Much of this site on the target, a polyketide cyclase, is exposed aromatic and aliphatic surface, with positively charged side chains and loop backbone alongside. The chemical problem is to cover an oily patch while accommodating its polar neighbours.

Target sequence: MLHAFDESATIAGDLDAIWRTVSDVAGWSTWDPHVLESGTDTPFEVGGGGWTISRIVKGRRSYFKLVEVDPGRGYTTESPMPLGKMLIINKYEQAGPGLVKLSRRVEVHGGFAPVYGFFWAKAFQADTRATFEELGREIKLRATRAETSR

Starting binder, a helical miniprotein of 74 residues: SEEYERLLAKAYDLLAEAKEDMKARGIDDPAEIFREGIKVFDKAIKMAEDHKKLVKDLKAIKRFLEEHLEELEQ

Backbone model:
Amino acid sequence: MLHAFDESATIAGDLDAIWRTVSDVAGWSTWDPHVLESGTDTPFEVGGGGWTISRIVKGRRSYFKLVEVDPGRGYTTESPMPLGKMLIINKYEQAGPGLVKLSRRVEVHGGFAPVYGFFWAKAFQADTRATFEELGREIKLRATRAETSR
Amino acid sequence: SEEYERLLAKAYDLLAEAKEDMKARGIDDPAEIFREGIKVFDKAIKMAEDHKKLVKDLKAIKRFLEEHLEELEQ
Repeated sequence: MLHAFDESATIAGDLDAIWRTVSDVAGWSTWDPHVLESGTDTPFEVGGGGWTISRIVKGRRSYFKLVEVDPGRGYTTESPMPLGKMLIINKYEQAGPGLVKLSRRVEVHGGFAPVYGFFWAKAFQADTRATFEELGREIKLRATRAETSR
Repeated sequence: SEEYERLLAKAYDLLAEAKEDMKARGIDDPAEIFREGIKVFDKAIKMAEDHKKLVKDLKAIKRFLEEHLEELEQ
């Protein structure tokens, strides 16, 4: 069984700035409206991982593993679900001068997929659109801080 | 098994029916939606009571919904 959705957006920025921001797991909660808390004790590479407390599933940690990492281009997390797993597939592409296309595909595999589709999928899809908007804002803020520190 | 898949499909038919019923009744409060979903899985567990493996799986789904409902009500 599979429930899946896709979201994309084009924002101002560059691939290196996006990568530094999205690979900073502990920093996710400072800008991502979906993420209330986040942390990691591993490098951002395949076999690493972390945890989040999300807006949708409050009050407990959701742990993830990194199962694909392509620096500057994307990463995939895998999380346990009842009767299966969730994959969050993130890709970043140059879309023109100073423009990056952000893409996320969420896949829920296994017997829980219809339940996830019914209760959580629409909320996470909406949060993903908000995540993309706030990522654009965060890279601008980080660029300003880097210029000030020089 | 075929019996496992048949009974699981019935549980999802019940969930689809509950979705339409909630829509017709104007239910849009998240906590109420989760309560109705839990009732669906209670019914599904009863329908599957002779299939121990499926009952275990349906109870895991129900528990996940209950934990989320508790968080919503905090």

All structures and binding effects here are computed and would need experimental confirmation. Each variant is made from, and compared with, the best design so far, called the reference. Replacements are always in the binder, and target residues are marked as such.

Problem: Should the variant with p.Leu15Ile and p.Phe34Leu be considered a downgrade from the starting reference?

Solution: Yes, a predicted downgrade. Leu15 in helix 1 rests against target Phe118 and Phe119, whereas isoleucine makes no lasting contact. Phe34 in helix 2 meets target Phe119 and Trp120, but leucine reaches only Phe119. Both replacements remain hydrophobic, suggesting that shape and reach matter.

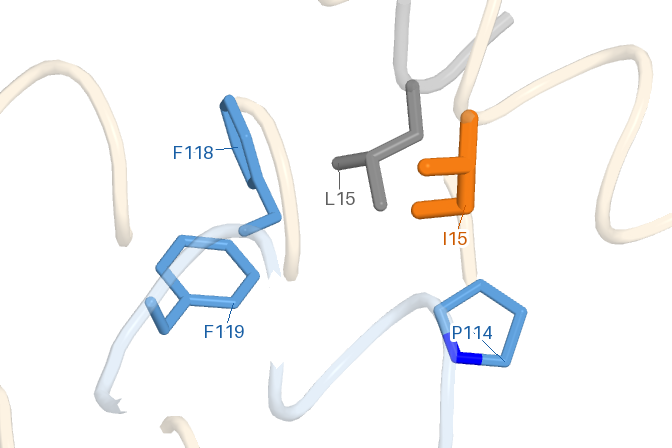
Replacement p.Leu15Ile, with the old side chain gray, the new one orange, and target Pro114, Phe118 and Phe119 blue. In every panel, a dashed line is a polar contact in that particular model; the text goes by what most predictions agree on, which may be fewer bonds.

Problem: Could p.Phe34Tyr with p.Glu67Asp weaken the interaction?

Solution: Unlikely; predicted binding stays similar, and the reference stands. Tyr34 keeps the ring's contacts and adds a hydrogen bond to target Trp120. In helix 3, the shorter Asp67 preserves the salt bridge to target Arg60. The extra hydrogen bond brings no evident net gain in this pairing.

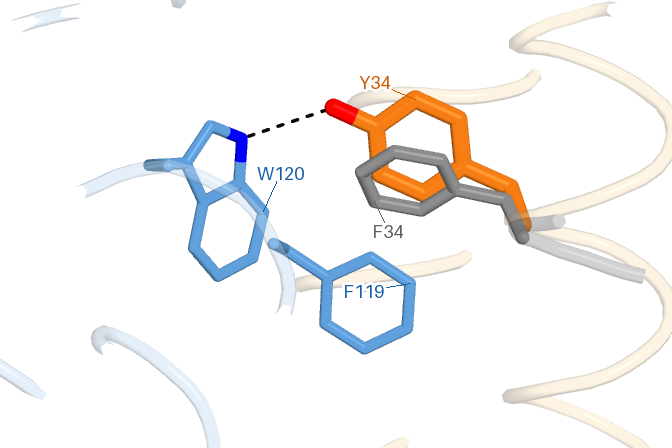
Replacement p.Phe34Tyr beside target Phe119 and Trp120.

Problem: Does p.Phe34Tyr with p.Asp57Ala improve affinity?

Solution: No, predicted affinity drops. Tyr34 again hydrogen-bonds to target Trp120, and position 57 in helix 3 still touches target Leu83, but Leu15 loses target Phe119. Since tyrosine is tolerated in the previous variant, suspicion falls on removing the aspartate, although this pair cannot prove it.

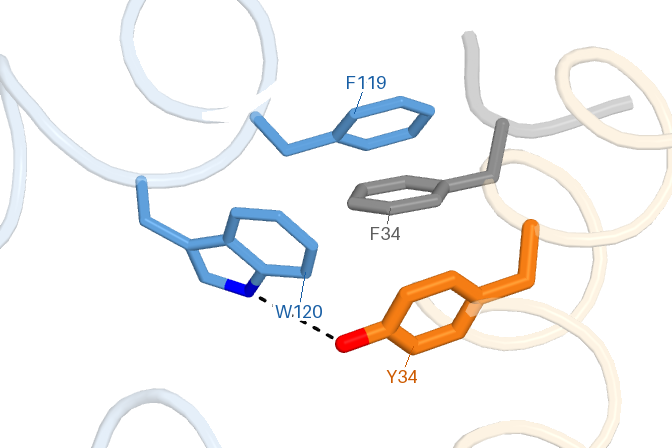
Replacement p.Phe34Tyr with target Phe119 and Trp120.

Problem: Is the p.Phe64Tyr variant predicted to be the better binder?

Solution: Yes, predicted better, and it becomes the reference. Either ring at this helix 3 position nestles against target Pro82, Phe112 and Trp120. The added hydroxyl may suit a partly exposed spot, but the unchanged contacts do not explain the gain.

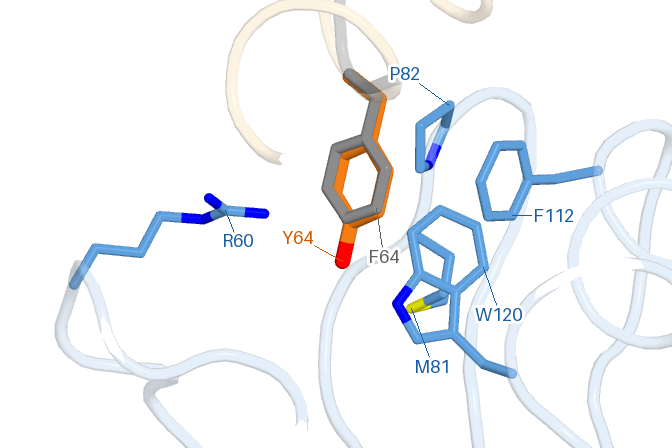
Replacement p.Phe64Tyr among target Arg60, Met81, Pro82, Phe112 and Trp120.

Problem: What do p.Ala60Phe and p.Leu65Lys do to binding?

Solution: They are predicted to weaken it greatly. In the reference's helix 3, Ala60 grazes target Leu83, while Leu65 lies against target Phe119 and Trp120. The variant cannot be placed reliably on the target, so its contacts are unknown. Burying lysine's charge among aromatic rings, crowding by phenylalanine, or both could be responsible.

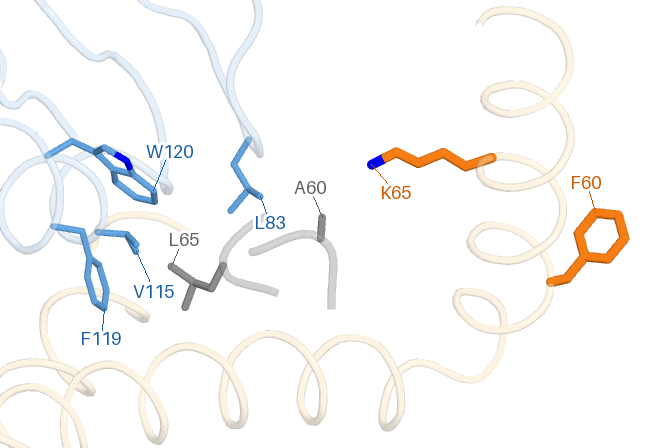
Replacements p.Leu65Lys and p.Ala60Phe laid onto the earlier design's pose, with target Leu83, Val115, Phe119 and Trp120.

Problem: True or false: with p.Tyr12Leu and p.Glu71Asp, the binder no longer binds as well as the reference.

Solution: False; it is predicted to bind better, and both replacements enter the reference. Leu12 in helix 1 keeps target Met1 and Pro114, giving up tyrosine's contact with target Val115 and its hydrogen bond to the target Gly111 backbone. Asp71 in helix 3 retains contact with target Gly59 and a salt bridge to target Arg60, and adds a hydrogen bond to that glycine's backbone. Meanwhile, Leu8 gains target Leu83 and Leu15 gains target Val115. Shorter side chains may let the helices settle closer, though neither replacement can be credited alone.

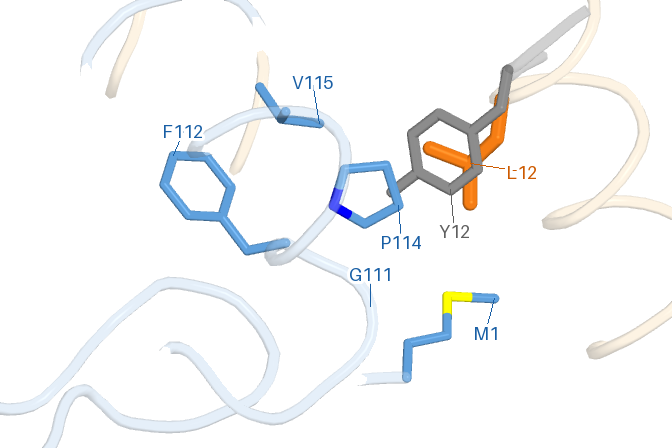
Replacement p.Tyr12Leu near target Met1, Gly111, Phe112, Pro114 and Val115.

Problem: Should the variant with p.Tyr4Trp and p.Tyr64Asn count as a downgrade?

Solution: Yes, a severe predicted downgrade. Tyr4 in helix 1 only brushes target Leu83, whereas Tyr64 engages target Met81, Pro82, Phe112 and Trp120. No trustworthy bound arrangement emerges for the variant. Exchanging that well-packed ring for a small polar amide is the likelier cause, but the bulkier Trp4 may contribute.

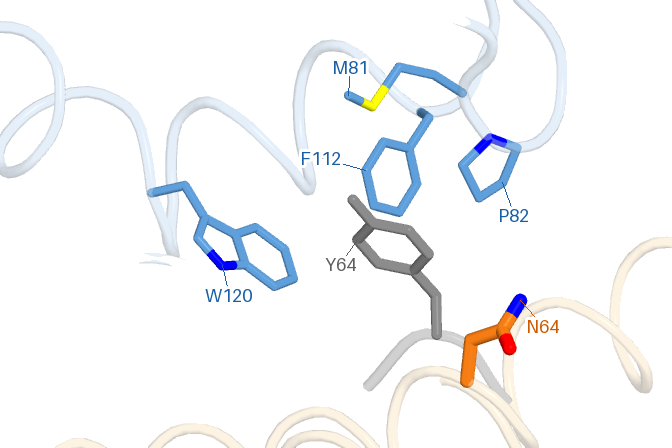
Replacement p.Tyr64Asn laid onto the earlier design's pose, with target Met81, Pro82, Phe112 and Trp120.

Problem: Could p.Phe34Tyr with p.Ala60Phe weaken the interaction?

Solution: Yes, it is expected to weaken sharply. Tyr34 adds its hydrogen bond to target Trp120, Phe60 presses against target Pro82 where alanine scarcely reaches, and His68 gains target Val57. These added contacts do not explain the loss. Both variants containing Phe60 fare badly, hinting that a large ring fits poorly there.

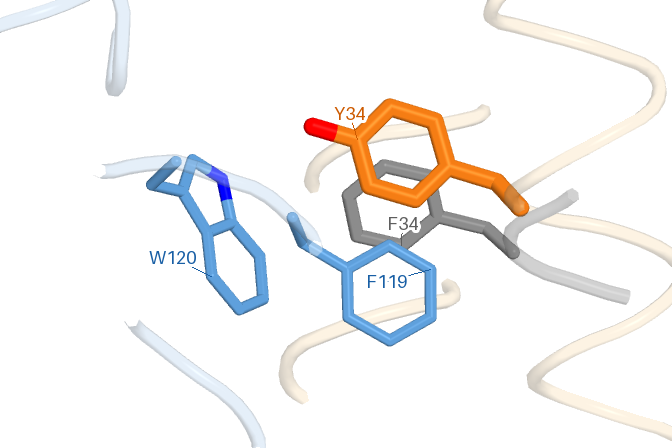
Replacement p.Phe34Tyr next to target Phe119 and Trp120.

Problem: Do p.Leu8Phe and p.Ile61Glu improve affinity?

Solution: No, computed affinity falls steeply. Phe8 in helix 1 keeps target Leu83 and adds target Met1 and Gly111. In helix 3, Glu61 retains target Leu83 and Phe112 but loses target Val115, and Asp71 loses its backbone hydrogen bond. The cost of stripping water from a carboxylate in these oily surroundings plausibly outweighs any new packing.

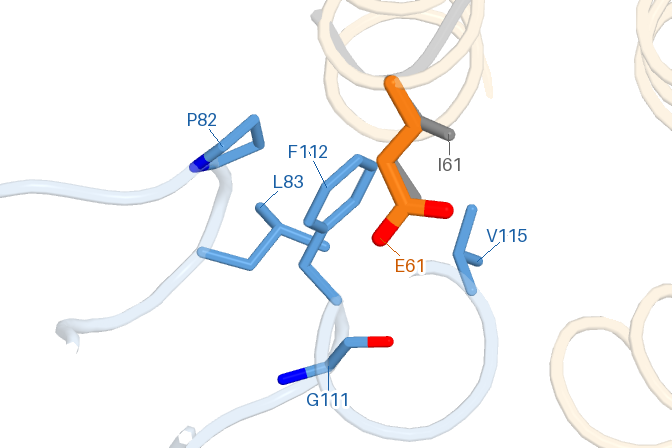
Replacement p.Ile61Glu among target Pro82, Leu83, Gly111, Phe112 and Val115.

Problem: Is the variant with p.Leu8Tyr and p.Ala16Pro predicted to be the better binder?

Solution: Yes, predicted better, so it becomes the reference. Tyr8 trades target Leu83 for target Met1 and Gly111, hydrogen-bonding to the glycine's backbone. Pro16 lightly touches target Phe118, where alanine has no stable contact. The gain comes despite proline's tendency to disturb helices, and despite Leu15 losing target Val115, Met22 losing target Phe118 and Asp71 losing its backbone hydrogen bond. Tyrosine may anchor helix 1, or proline may reshape it usefully; their effects are not separated.

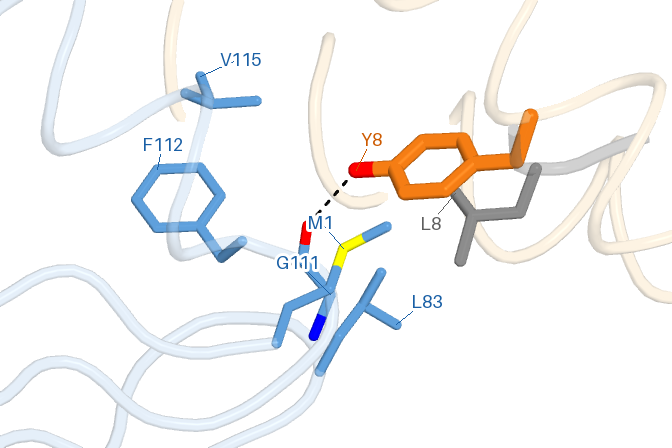
Replacement p.Leu8Tyr near target Met1, Leu83, Gly111, Phe112 and Val115.

Problem: What do p.Tyr4Ile and p.Asp71Glu do to binding?

Solution: They greatly weaken modelled binding. Ile4 loses tyrosine's faint touch on target Leu83. Asp71 lies against target Lys58 and Gly59 and pairs with target Arg60, whereas Glu71 holds none of them. The binder also shifts, and Glu67 stops packing against that arginine. Glu71 does reach this loop in earlier designs, so its length alone is an incomplete explanation.

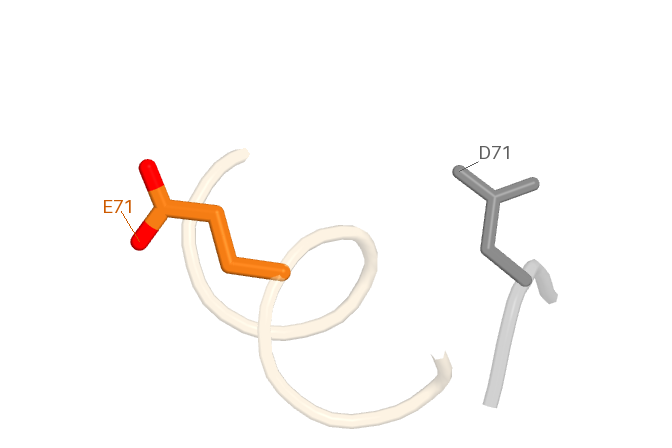
Replacement p.Asp71Glu, with the old binder laid onto the new pose and no target residue close enough to draw.

Problem: True or false: with p.Asp57Thr, the binder no longer binds as well as the reference.

Solution: True, it is predicted to bind far less well. Threonine touches target Leu83 as aspartate does, but Ile61 loses that leucine, while Met22 regains target Phe118. These modest changes hardly explain so large a drop. Aspartate's charge or shape may help position helix 3.

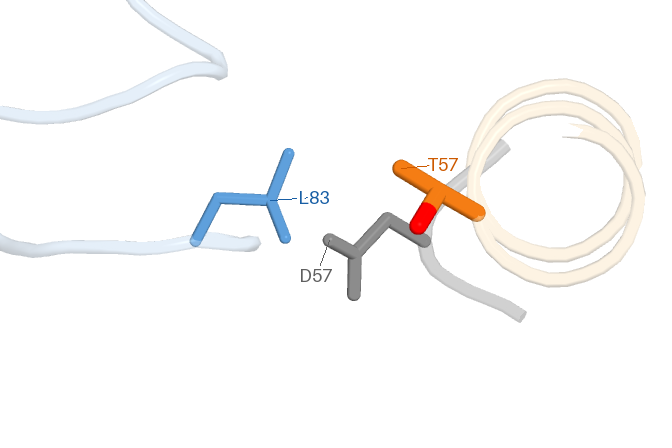
Replacement p.Asp57Thr beside target Leu83.

Problem: Is the variant with p.Leu15Ile and p.His68Glu a downgrade from the reference?

Solution: Yes, a large predicted downgrade. Ile15 keeps target Phe118 but loses target Phe119. In helix 3, Glu68 maintains histidine's contact with target Trp120 and adds a salt bridge to target Arg60. That bridge apparently cannot offset poorer packing at position 15, the cost of a charge beside tryptophan, or both.

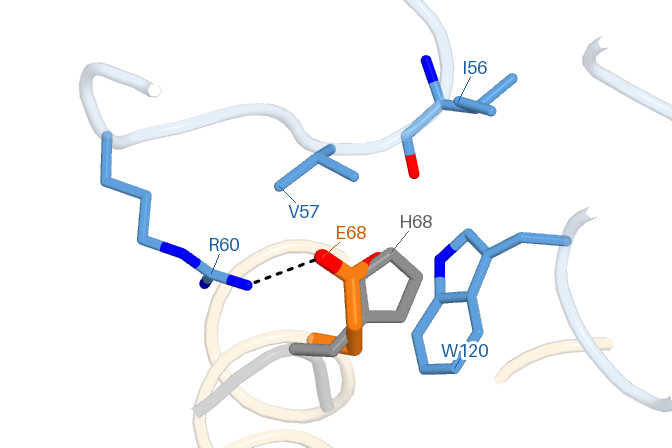
Replacement p.His68Glu with target Ile56, Val57, Arg60 and Trp120.

Problem: Could p.Tyr8Trp with p.Leu15Ile weaken the interaction?

Solution: Yes, the predicted weakening is substantial. Trp8 still covers target Met1 and Gly111 but lacks tyrosine's backbone hydrogen bond, and Ile15 again misses target Phe119. Either loss may matter. New contacts from Phe41 to target Val115 and from His68 to target Val57 do not compensate.

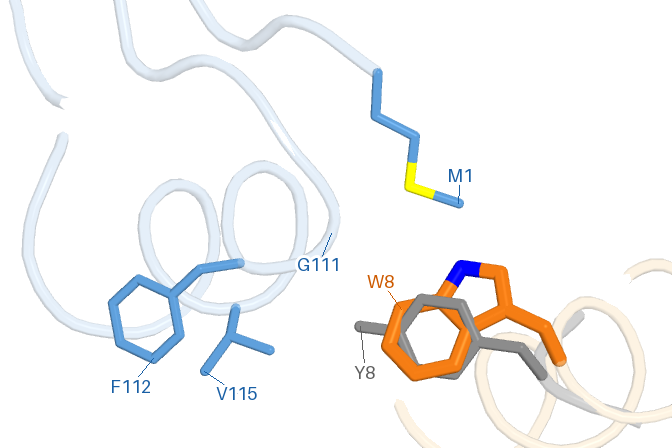
Replacement p.Tyr8Trp near target Met1, Gly111, Phe112 and Val115.

Problem: Do p.Lys19Tyr and p.Tyr64Met improve affinity?

Solution: No, predicted affinity drops. Tyr19 in helix 1 keeps target Phe118 and removes a positive charge near target Lys122. Met64 holds target Pro82 and Phe112 but loses target Trp120. Elsewhere, Leu15 and Phe41 gain target Val115, Met22 gains target Phe118, and Ile61 loses target Leu83. Losing the ring at position 64 plausibly outweighs any relief of repulsion.

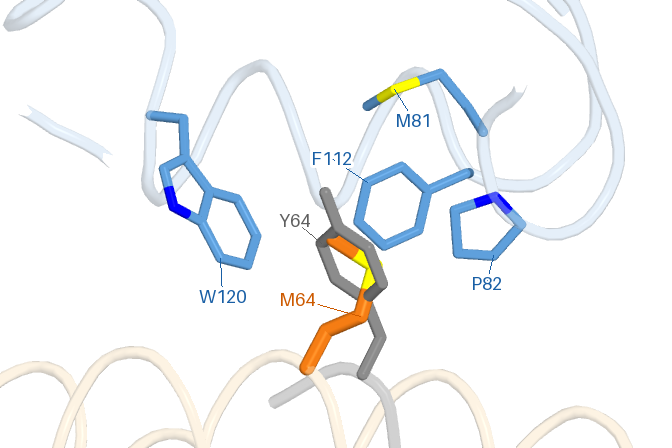
Replacement p.Tyr64Met among target Met81, Pro82, Phe112 and Trp120.

Problem: Is the p.Asp57Phe variant predicted to be the better binder?

Solution: No, predicted far worse. Phenylalanine preserves the contact with target Leu83, but Ile61 loses that residue and Tyr8 no longer packs against target Gly111. Small, branched and aromatic substitutes at position 57 all accompany losses, which suggests a role for aspartate beyond size alone.

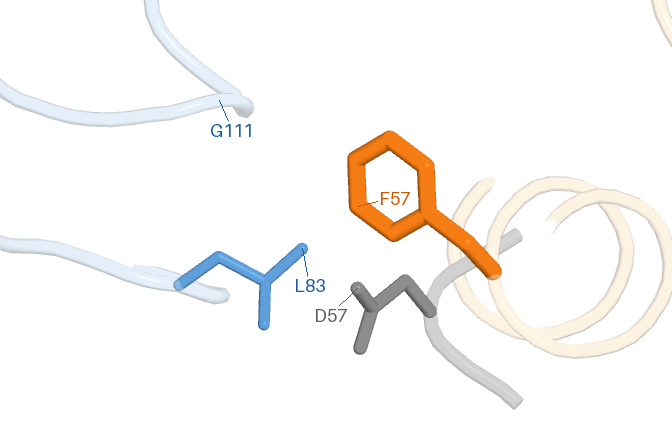
Replacement p.Asp57Phe beside target Leu83 and Gly111.

The best design overall carries p.Leu8Tyr, p.Tyr12Leu, p.Ala16Pro, p.Phe64Tyr and p.Glu71Asp. It is predicted to bind far better than the start, with a confidently modelled interface.

Final sequence: SEEYERLYAKALDLLPEAKEDMKARGIDDPAEIFREGIKVFDKAIKMAEDHKKLVKDLKAIKRYLEEHLEDLEQ

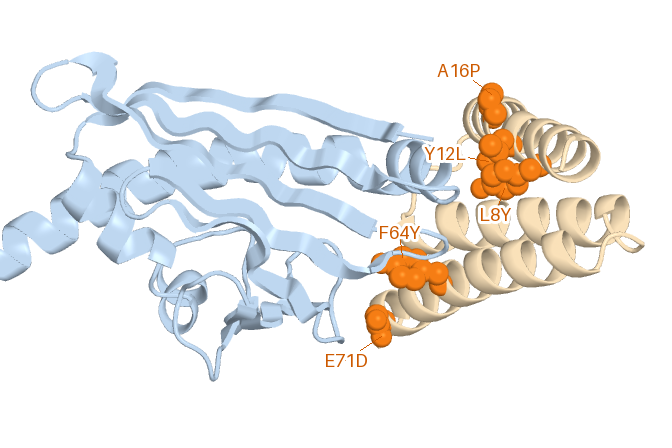
The whole final complex, with the target pale blue, the binder pale orange and side chains that differ from the start as orange spheres.

For this target, the predictions favor a closely fitted hydrophobic centre. Binder Leu15, Ile33, Phe34 and Leu65 together cover target Phe118, Phe119 and Trp120, while Ile61 and an aromatic ring at 64, preferably tyrosine, meet target Phe112. Around that centre, they favor Tyr8 bonding to the target Gly111 backbone, leucine at 12, aspartate at 57, and acidic Glu70 and Asp71 pairing with target Arg60.

They disfavor replacing Asp57 and, on evidence from paired replacements, isoleucine at 15, a bulky ring at 60, loss of the ring at 64, glutamate at 61 or 68, and lysine at 65. Extra contacts alone do not assure better predicted binding; the favored pattern keeps nonpolar side chains on the oily patch and polar groups at its edges.